The binder covered the edge and one face of a β-sheet, and part of a neighbouring helix, on the sigma 54 modulation protein / S30EA ribosomal protein from the Microgenomates group. All structures and outcomes here were computed, with each effect judged by comparing predicted interfaces, and nothing was measured.

Target sequence: MGIMELVMRIGFLWSGLDNKKERREGVVRKRLMSLGRLLSNFSKESQRARVGIYKRERWGYRVKFEMELPGKKIFAEGKGKDLIKTVVEVREKVKRQIKGHVERLRGN

Starting binder, a 65-residue miniprotein: EEEVVKPTKENGSRAIYKSPDFSITFTYKDGELTANVTTPNGGEPSEETIELAFRLFEKLEKALQ

Predicted complex (target, then binder):
Amino acid sequence: MGIMELVMRIGFLWSGLDNKKERREGVVRKRLMSLGRLLSNFSKESQRARVGIYKRERWGYRVKFEMELPGKKIFAEGKGKDLIKTVVEVREKVKRQIKGHVERLRGN
Amino acid sequence: EEEVVKPTKENGSRAIYKSPDFSITFTYKDGELTANVTTPNGGEPSEETIELAFRLFEKLEKALQ
């Protein structure tokens, strides 16, 4: 176990992924939890994400991410044929928004 | 229609929203809300259904805070 305690919580909404192995929830959660390092200046109650993951026959996957930080609602989504790559794409969009918000709060 | 009545904050509690076109099962476990959207025939829910489900998910999550 690492020395850093992870406090970010994630609520998942699933559609089209009834087979739990196909969800790969542990991997998805691990990829998203890396955002927690960017959130250390926000309260525990603010570190809650809502993540929707939808499988579509023609498209592959659609991923939506929402989080309410003091002063800003974070939202990003993406689509792709590979579940994990799509999650990472969305995570990067979220990361940019969090960093921008933190910079604004610092006055930089 | 148990969505309005809510799951409790008890670990493992569940609530179900049902309509003719889709169902959403909500489970509250270890401080996290999970939702699963299904349709009666196993088909893909519409984009409108997914948006409704995500808004209901948000409302229930906030009510459990």
């Amino acid at each position: 176990m690492g020395i850093m305690e992870l406090v970010m919580r994630i609520g998942f909404l699933w559609s089209g992924l009834d087979n739990k192995k196909e969800r790969r929830e542990g991997v998805v959660r691990k990829r998203l939890m890396s955002l927690g390092r960017l959130l250390s200046n926000f309260s525990k109650e603010s570190q809650r994400a809502r993540v929707g993951i939808y499988k579509r026959e023609r498209w592959g996957y659609r991923v939506k991410f929402e989080m309410e930080l003091p002063g800003k609602k974070i939202f990003a989504e993406g689509k792709g044929k590979d579940l994990i790559k799509t999650v990472v794409e969305v995570r990067e969009k979220v990361k940019r928004q969090i960093k921008g918000h933190v910079e604004r709060l610092r006055g930089n | 229609e148990e969505e309005v009545v809510k799951p409790t904050k008890e670990n493992g509690s569940r609530a179900i929203y049902k309509s003719p076109d889709f169902s959403i099962t909500f489970t509250y476990k270890d401080g996290e809300l999970t939702a699963n959207v299904t349709t009666p025939n196993g088909g893909e829910p519409s984009e409108e259904t997914i948006e409704l489900a995500f808004r209901l998910f948000e409302k229930l999550e906030k009510a459990l805070q």

In the starting model, binder Ala35 and Val37 paired their backbones with the target strand running from Phe12 to Trp14. The binder's helix lay across the sheet, near target Leu13 and a spread of charged side chains. Each mutant was made from the best design so far, called the parent sequence, and compared with it.

The effect of Phe54Trp on predicted binding was detrimental. In the binder's helix, Phe54 had rested against target Leu13, Arg50, Lys64 and Glu66. The larger indole kept Leu13 and Arg50 and reached Val51, but left the other two. Binder Glu44 and Pro45 also lost hydrogen bonds to target Glu57 and Arg56, suggesting that this pose took the extra bulk at a cost elsewhere.

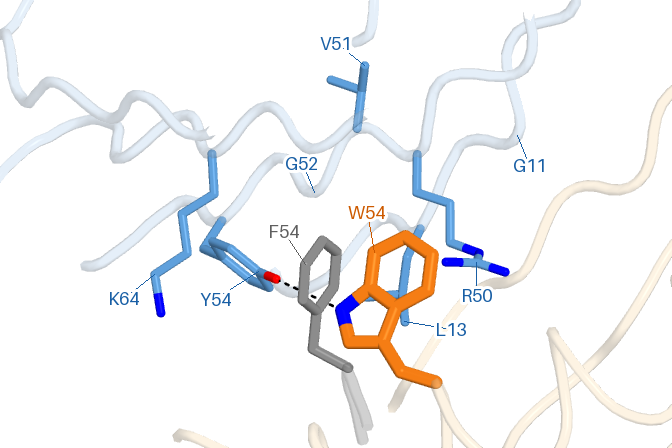
Phe54Trp near target Leu13, Arg50, Val51 and Lys64, with the old side chain in gray, the new one in orange and target residues in blue. Dashes in these pictures mark polar contacts in a single prediction; the text goes by what most predictions agree on, which may be fewer bonds.

Glu58Asp seemed to diminish predicted affinity sharply. This helix position kept its salt bridge to target Arg50, but binder Glu32 lost its contacts with target Arg9 and Ile10, and binder Phe57 came away from target Phe12. Aspartate is one methylene shorter, so holding the bridge may have pulled the rest of the interface out of place.

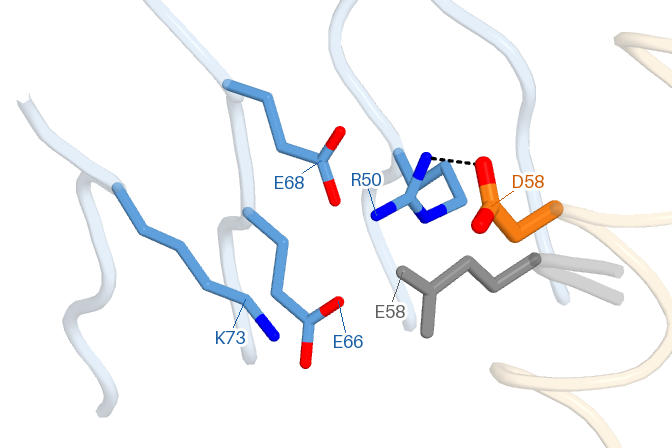
Glu58Asp with target Arg50, Glu66 and Glu68.

The binder with Glu32Lys was a stronger predicted hit than the parent sequence. On the binder's pairing strand, Glu32 had formed a salt bridge with target Arg29 and touched Arg9 and Ile10. Lysine lay against Arg29 despite their like charges, and the pose shifted. Binder Thr34 gained a hydrogen bond to target Glu25, and Val37 gained one to target Ser15, while binder Glu44 moved from target Arg56 to Tyr54. The benefit probably came from this new seating, since the local charge pairing looked less favorable. Lys32 was carried forward.

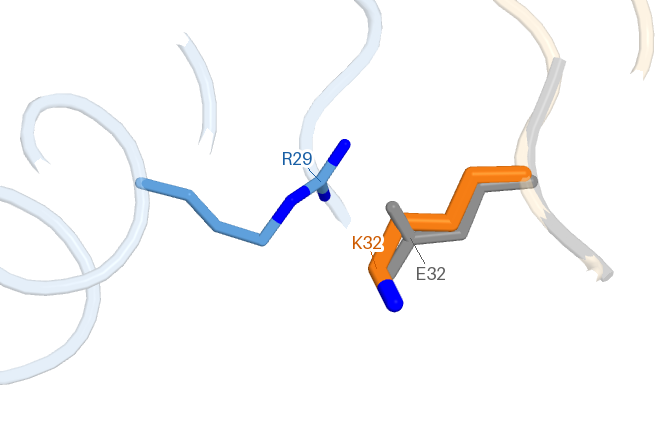
Glu32Lys beside target Arg29, with the old binder laid onto the new pose.

The effect of Phe54Asn/Arg55Phe on predicted binding was severely detrimental, and the complex could no longer be placed with confidence. Binder Phe54 had covered target Leu13, Arg50 and Val51, whereas its helix neighbour Arg55 only grazed Arg50. Putting a small polar amide on that largely nonpolar patch was the likelier cause, although the mutations were not separated.

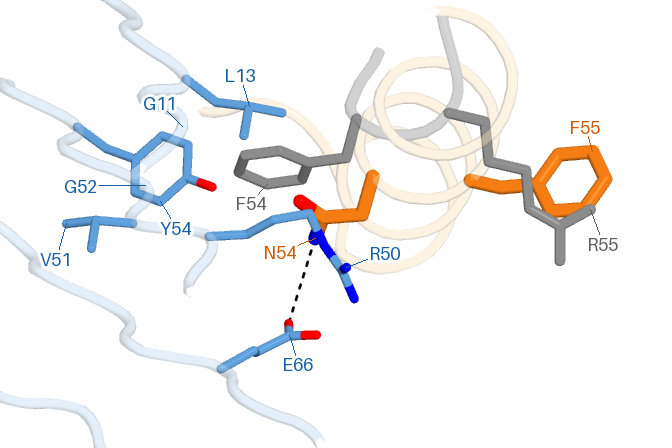
Phe54Asn/Arg55Phe with target Leu13, Arg50 and Val51.

Ala53Thr seemed to leave predicted affinity intact. Both side chains reached from the binder's helix to target Leu13, though in the mutant binder Ala35 lost its own contact with that leucine. There appeared to be room for a small branched residue, but no net reward.

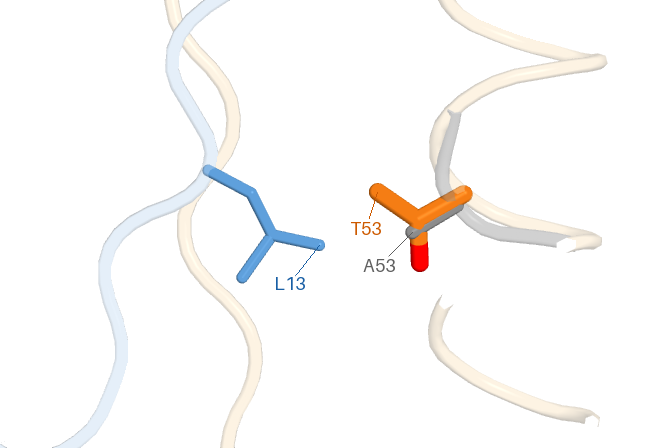
Ala53Thr next to target Leu13.

The binder with Phe57Tyr was predicted to be a hit comparable to the parent sequence. Either ring lay over target Gly11, where the absence of a side chain leaves the strand open to a flat group. The added hydroxyl found no partner, which fitted the unchanged outcome.

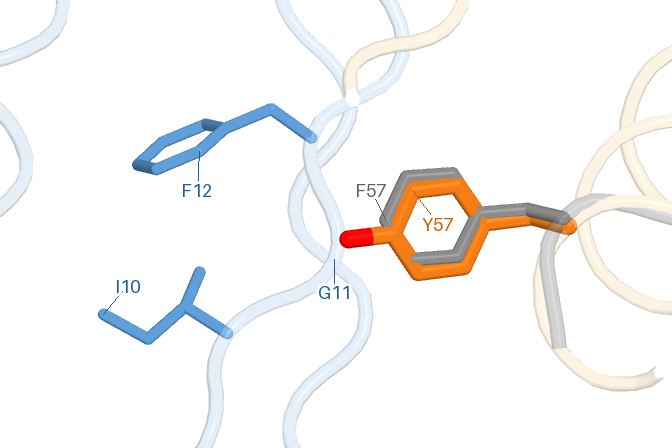
Phe57Tyr with target Ile10, Gly11 and Phe12.

The effect of Pro45Ser on modelled binding was strongly detrimental. In the loop before the binder's helix, proline had nestled against target Ser15 and Tyr54. Serine hydrogen-bonded to Ser15, but the pose shifted, binder Glu44 returned to target Arg56, and the bonds from Thr34 to target Glu25 and from Val37 to target Ser15 disappeared. The rigid proline ring may have been holding the seating that arrived with Lys32.

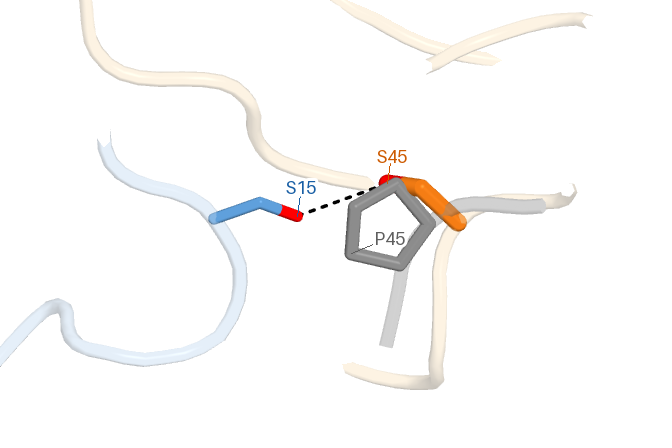
Pro45Ser beside target Ser15, with the old binder laid onto the new pose.

Glu58Asp, now in the Lys32 background, again seemed to diminish predicted affinity greatly. The binder's glutamate had lain along target Arg48 while forming a salt bridge with Arg50, and with aspartate no reliable pose emerged. The charge was unchanged, so reach probably mattered, and aspartate's poorer fit to a helix may have added to the loss.

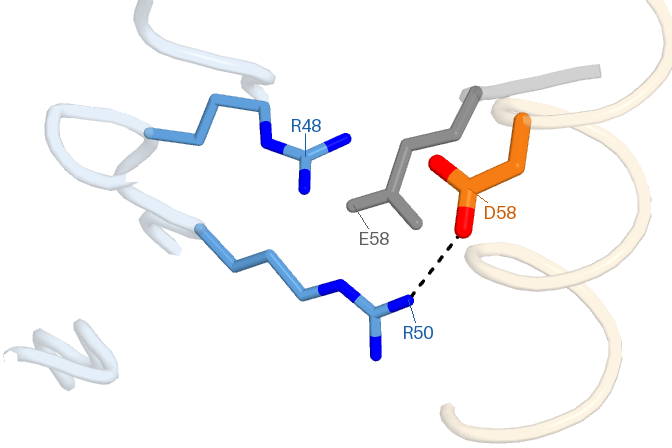
Glu58Asp with target Arg48 and Arg50.

The binder with Val37Asn/Glu61Tyr was a much weaker predicted hit than the parent sequence. On the strand, asparagine kept the backbone pairing with target Trp14 and bonded to Ser15, but gave up valine's nonpolar contact with Leu13. On the helix, tyrosine lay against target Arg48 and Arg50 in place of a salt bridge to Arg48. The pose shifted and binder Thr34 lost its bond to target Glu25. Either mutation could have been responsible.

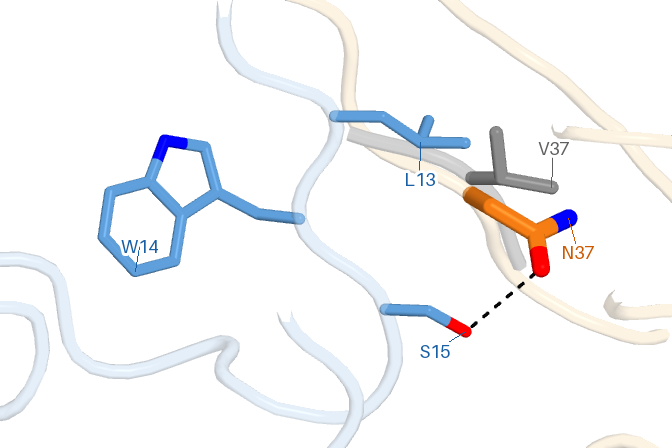
Val37Asn with target Leu13, Trp14 and Ser15.

The effect of Glu44Asp/Phe54Tyr on predicted binding was heavily detrimental. The shorter loop acid left target Tyr54 and Arg62 for a salt bridge with Arg56. The binder's new tyrosine hydrogen-bonded to the backbone of target Val51, while binder Ala35, Ile50 and Ala53 all lost touch with target Leu13. Accommodating the hydroxyl may have loosened that nonpolar cluster, but neither mutation was tried alone.

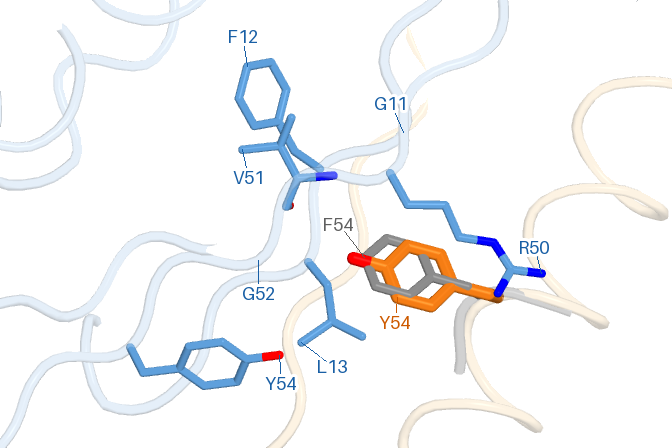
Phe54Tyr with target Leu13, Arg50 and Val51.

Glu47Met/Glu61Arg seemed to diminish predicted affinity drastically, leaving the binder's position uncertain. The two glutamates, toward opposite ends of the helix, had formed salt bridges with target Lys64 and Arg48 respectively. One lost its charge and the other had it reversed, a likely mismatch for so basic a surface, though their shares of the loss were unknown.

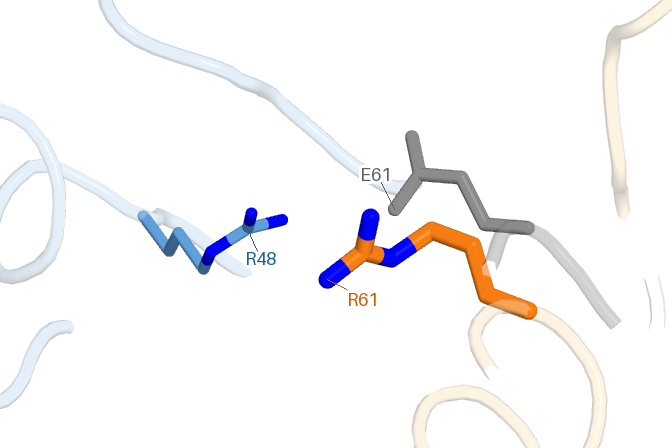
Glu61Arg near target Arg48.

The binder with Arg55Lys/Glu58Phe was a far weaker predicted hit than the parent sequence. Arg55 had scarcely met the target, and lysine made no lasting contact. Phenylalanine spread over target Gly11, Arg48 and Arg50 but could not keep the salt bridge to Arg50, and binder Glu61 lost its bridge to Arg48 too. Added packing apparently did not make up for the missing charge pairs.

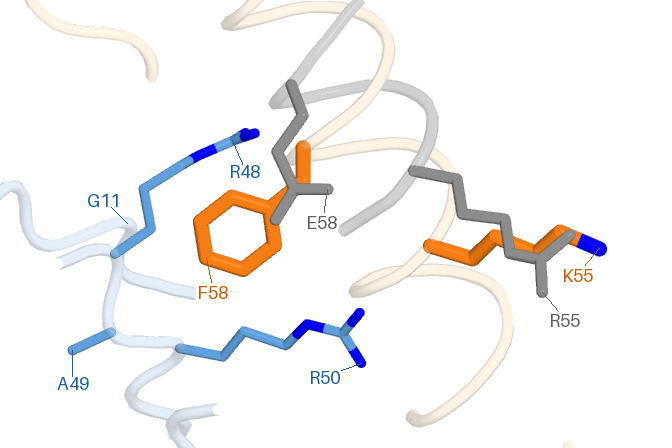
Arg55Lys/Glu58Phe with target Gly11, Arg48 and Arg50.

The effect of Lys32Trp/Pro45Ala on computed binding was strongly detrimental. Tryptophan still lay against target Arg29, but alanine only brushed target Ser15 and Arg56, where proline had sat on Ser15 and Tyr54. The pose shifted, binder Thr34 lost target Glu25, and binder Glu44 left target Tyr54 and Arg62. The resemblance to Pro45Ser pointed to the missing proline, without clearing the tryptophan.

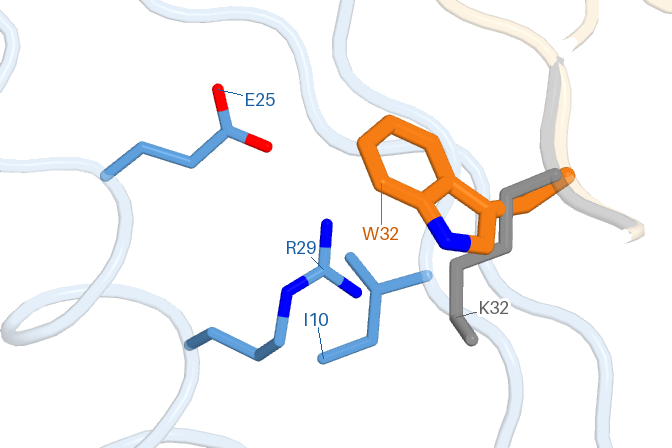
Lys32Trp with target Glu25 and Arg29, with the old binder laid onto the new pose.

Glu44Met seemed to leave modelled affinity unchanged. Methionine in the binder's loop kept the contact with target Tyr54 and gave up the salt bridge to Arg62. That bridge was apparently dispensable, at least when a nonpolar chain could lie against the ring.

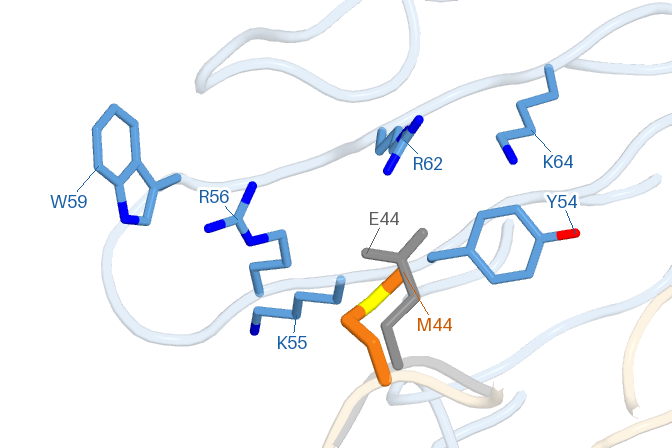
Glu44Met with target Tyr54, Arg56 and Arg62.

The binder with Arg55Asp was predicted to be about as good a hit as the parent sequence. Reversing the charge at this helix position turned a glancing contact with target Arg50 into a salt bridge. Binder Glu51 and Glu58 already paired with that arginine in the parent sequence, so another acid may have had little to add.

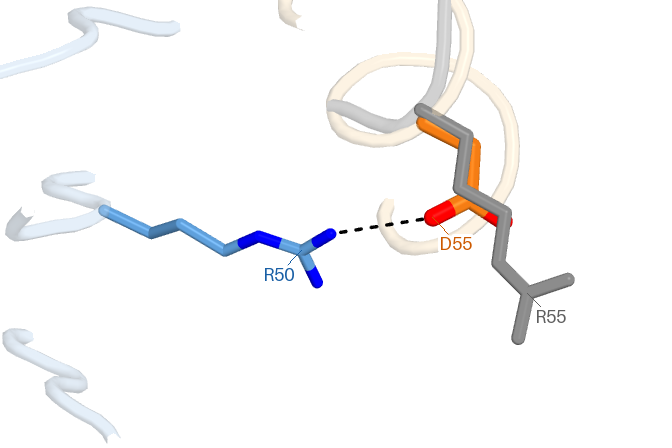
Arg55Asp beside target Arg50.

The effect of Glu51Tyr/Glu58Pro on predicted binding was severely detrimental, and no trustworthy pose was found. Both of these binder glutamates had formed salt bridges with target Arg50. Proline also lacks the backbone amide hydrogen that a helix needs, so lost charge and a distorted helix were both plausible causes.

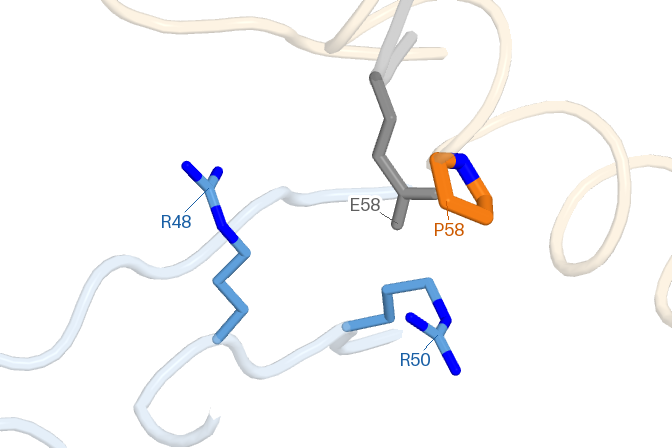
Glu58Pro with target Arg48 and Arg50.

Val5Pro/Phe54Trp seemed to enhance predicted affinity. Binder position 5, in a loop, made no persistent contact with the target as either residue. Tryptophan kept target Leu13, Arg50 and Val51 and extended to Gly11 and Phe12. Binder Asn36 gained a hydrogen bond to target Asp18, although binder Pro45, Ala53 and Glu58 each lost some packing. The pose adopted with Lys32 may have suited the indole better than the starting pose had, but an indirect contribution from Pro5 could not be excluded. Both mutations were carried forward.

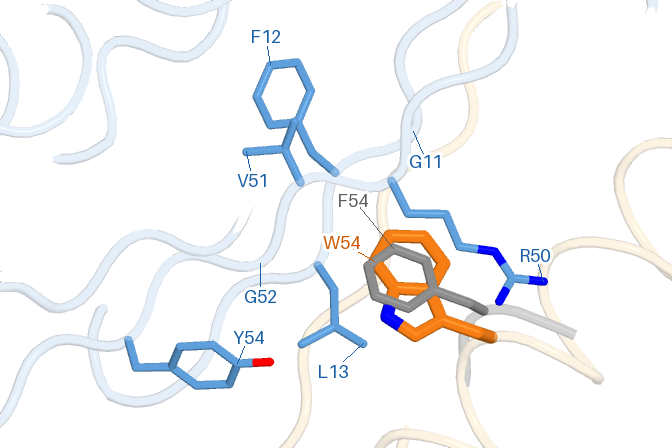
Phe54Trp with target Gly11, Phe12, Leu13, Arg50 and Val51.

The binder with Phe57Arg/Glu58Asp was a much weaker predicted hit than the parent sequence. Arginine still lay over target Gly11, aspartate still paired with target Arg50, and binder Thr34 lost its packing against target Glu25. These small changes hardly explained so large a drop. Glu58Asp had been costly on its own, however, and the arginine brought positive charge to an already basic area.

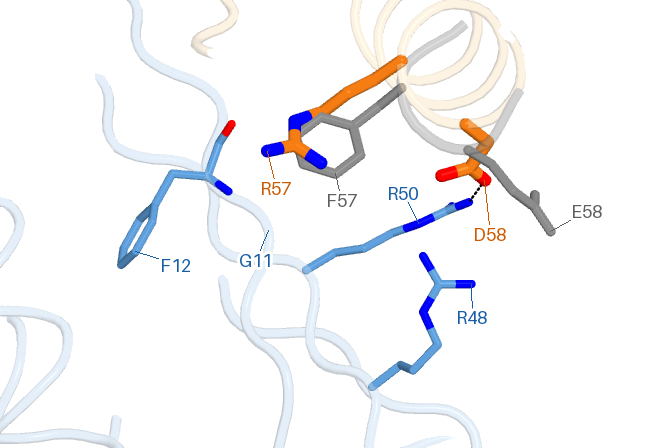
Phe57Arg/Glu58Asp with target Gly11, Arg48 and Arg50.

The effect of Glu44Leu on predicted binding was neutral. The binder's loop traded its salt bridge with target Arg62 for packing against Tyr54 and Arg56. As with methionine, nonpolar contact appeared to be a fair exchange for the charge pair.

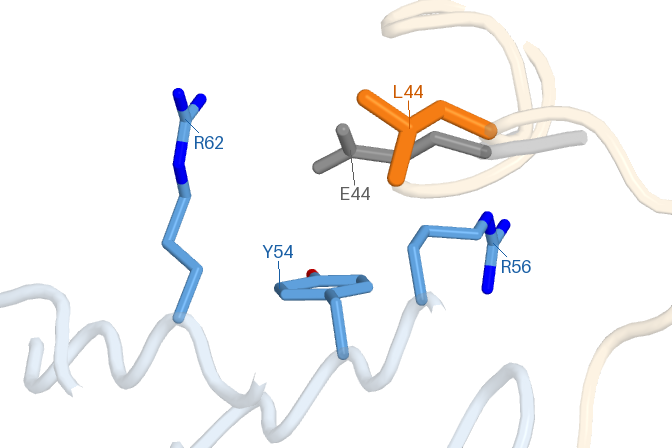
Glu44Leu with target Tyr54, Arg56 and Arg62.

The best design overall was Val5Pro/Glu32Lys/Phe54Trp, which had a confidently modelled interface and was predicted to bind better than the starting binder.

Final sequence: EEEVPKPTKENGSRAIYKSPDFSITFTYKDGKLTANVTTPNGGEPSEETIELAWRLFEKLEKALQ

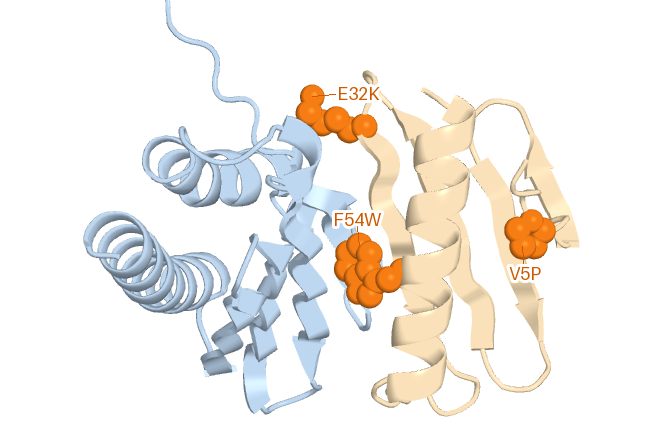
The final complex, with the target in pale blue, the binder in pale orange and the side chains that differ from the start as orange spheres.

On this target, the predictions favored a binder strand paired with target Phe12 and Trp14 through Ala35 and Val37, supported by hydrogen bonds from binder Thr34 and Asn36 to target Glu25, Asp18 and Arg23. Binder Lys32 and Pro45 appeared to maintain that seating. Target Leu13 was best surrounded by nonpolar side chains at binder positions 35, 37 and 50 and a large aromatic at 54, where tryptophan was favored only alongside Lys32 and Pro5. Phenylalanine or tyrosine at binder position 57 suited target Gly11.

Around that core, the predictions favored glutamates facing the target's basic residues, most clearly binder Glu58 at target Arg50. Binder Glu47 at target Lys64 and Glu61 at target Arg48 probably helped too, though they were changed only in double mutants. There was latitude for methionine or leucine at binder position 44, threonine at 53 and aspartate at 55. The changes to avoid were shortening Glu58 and replacing Pro45 and, on the weaker evidence of double mutants, removing the helix's other acids or bringing polar groups into the cluster around target Leu13.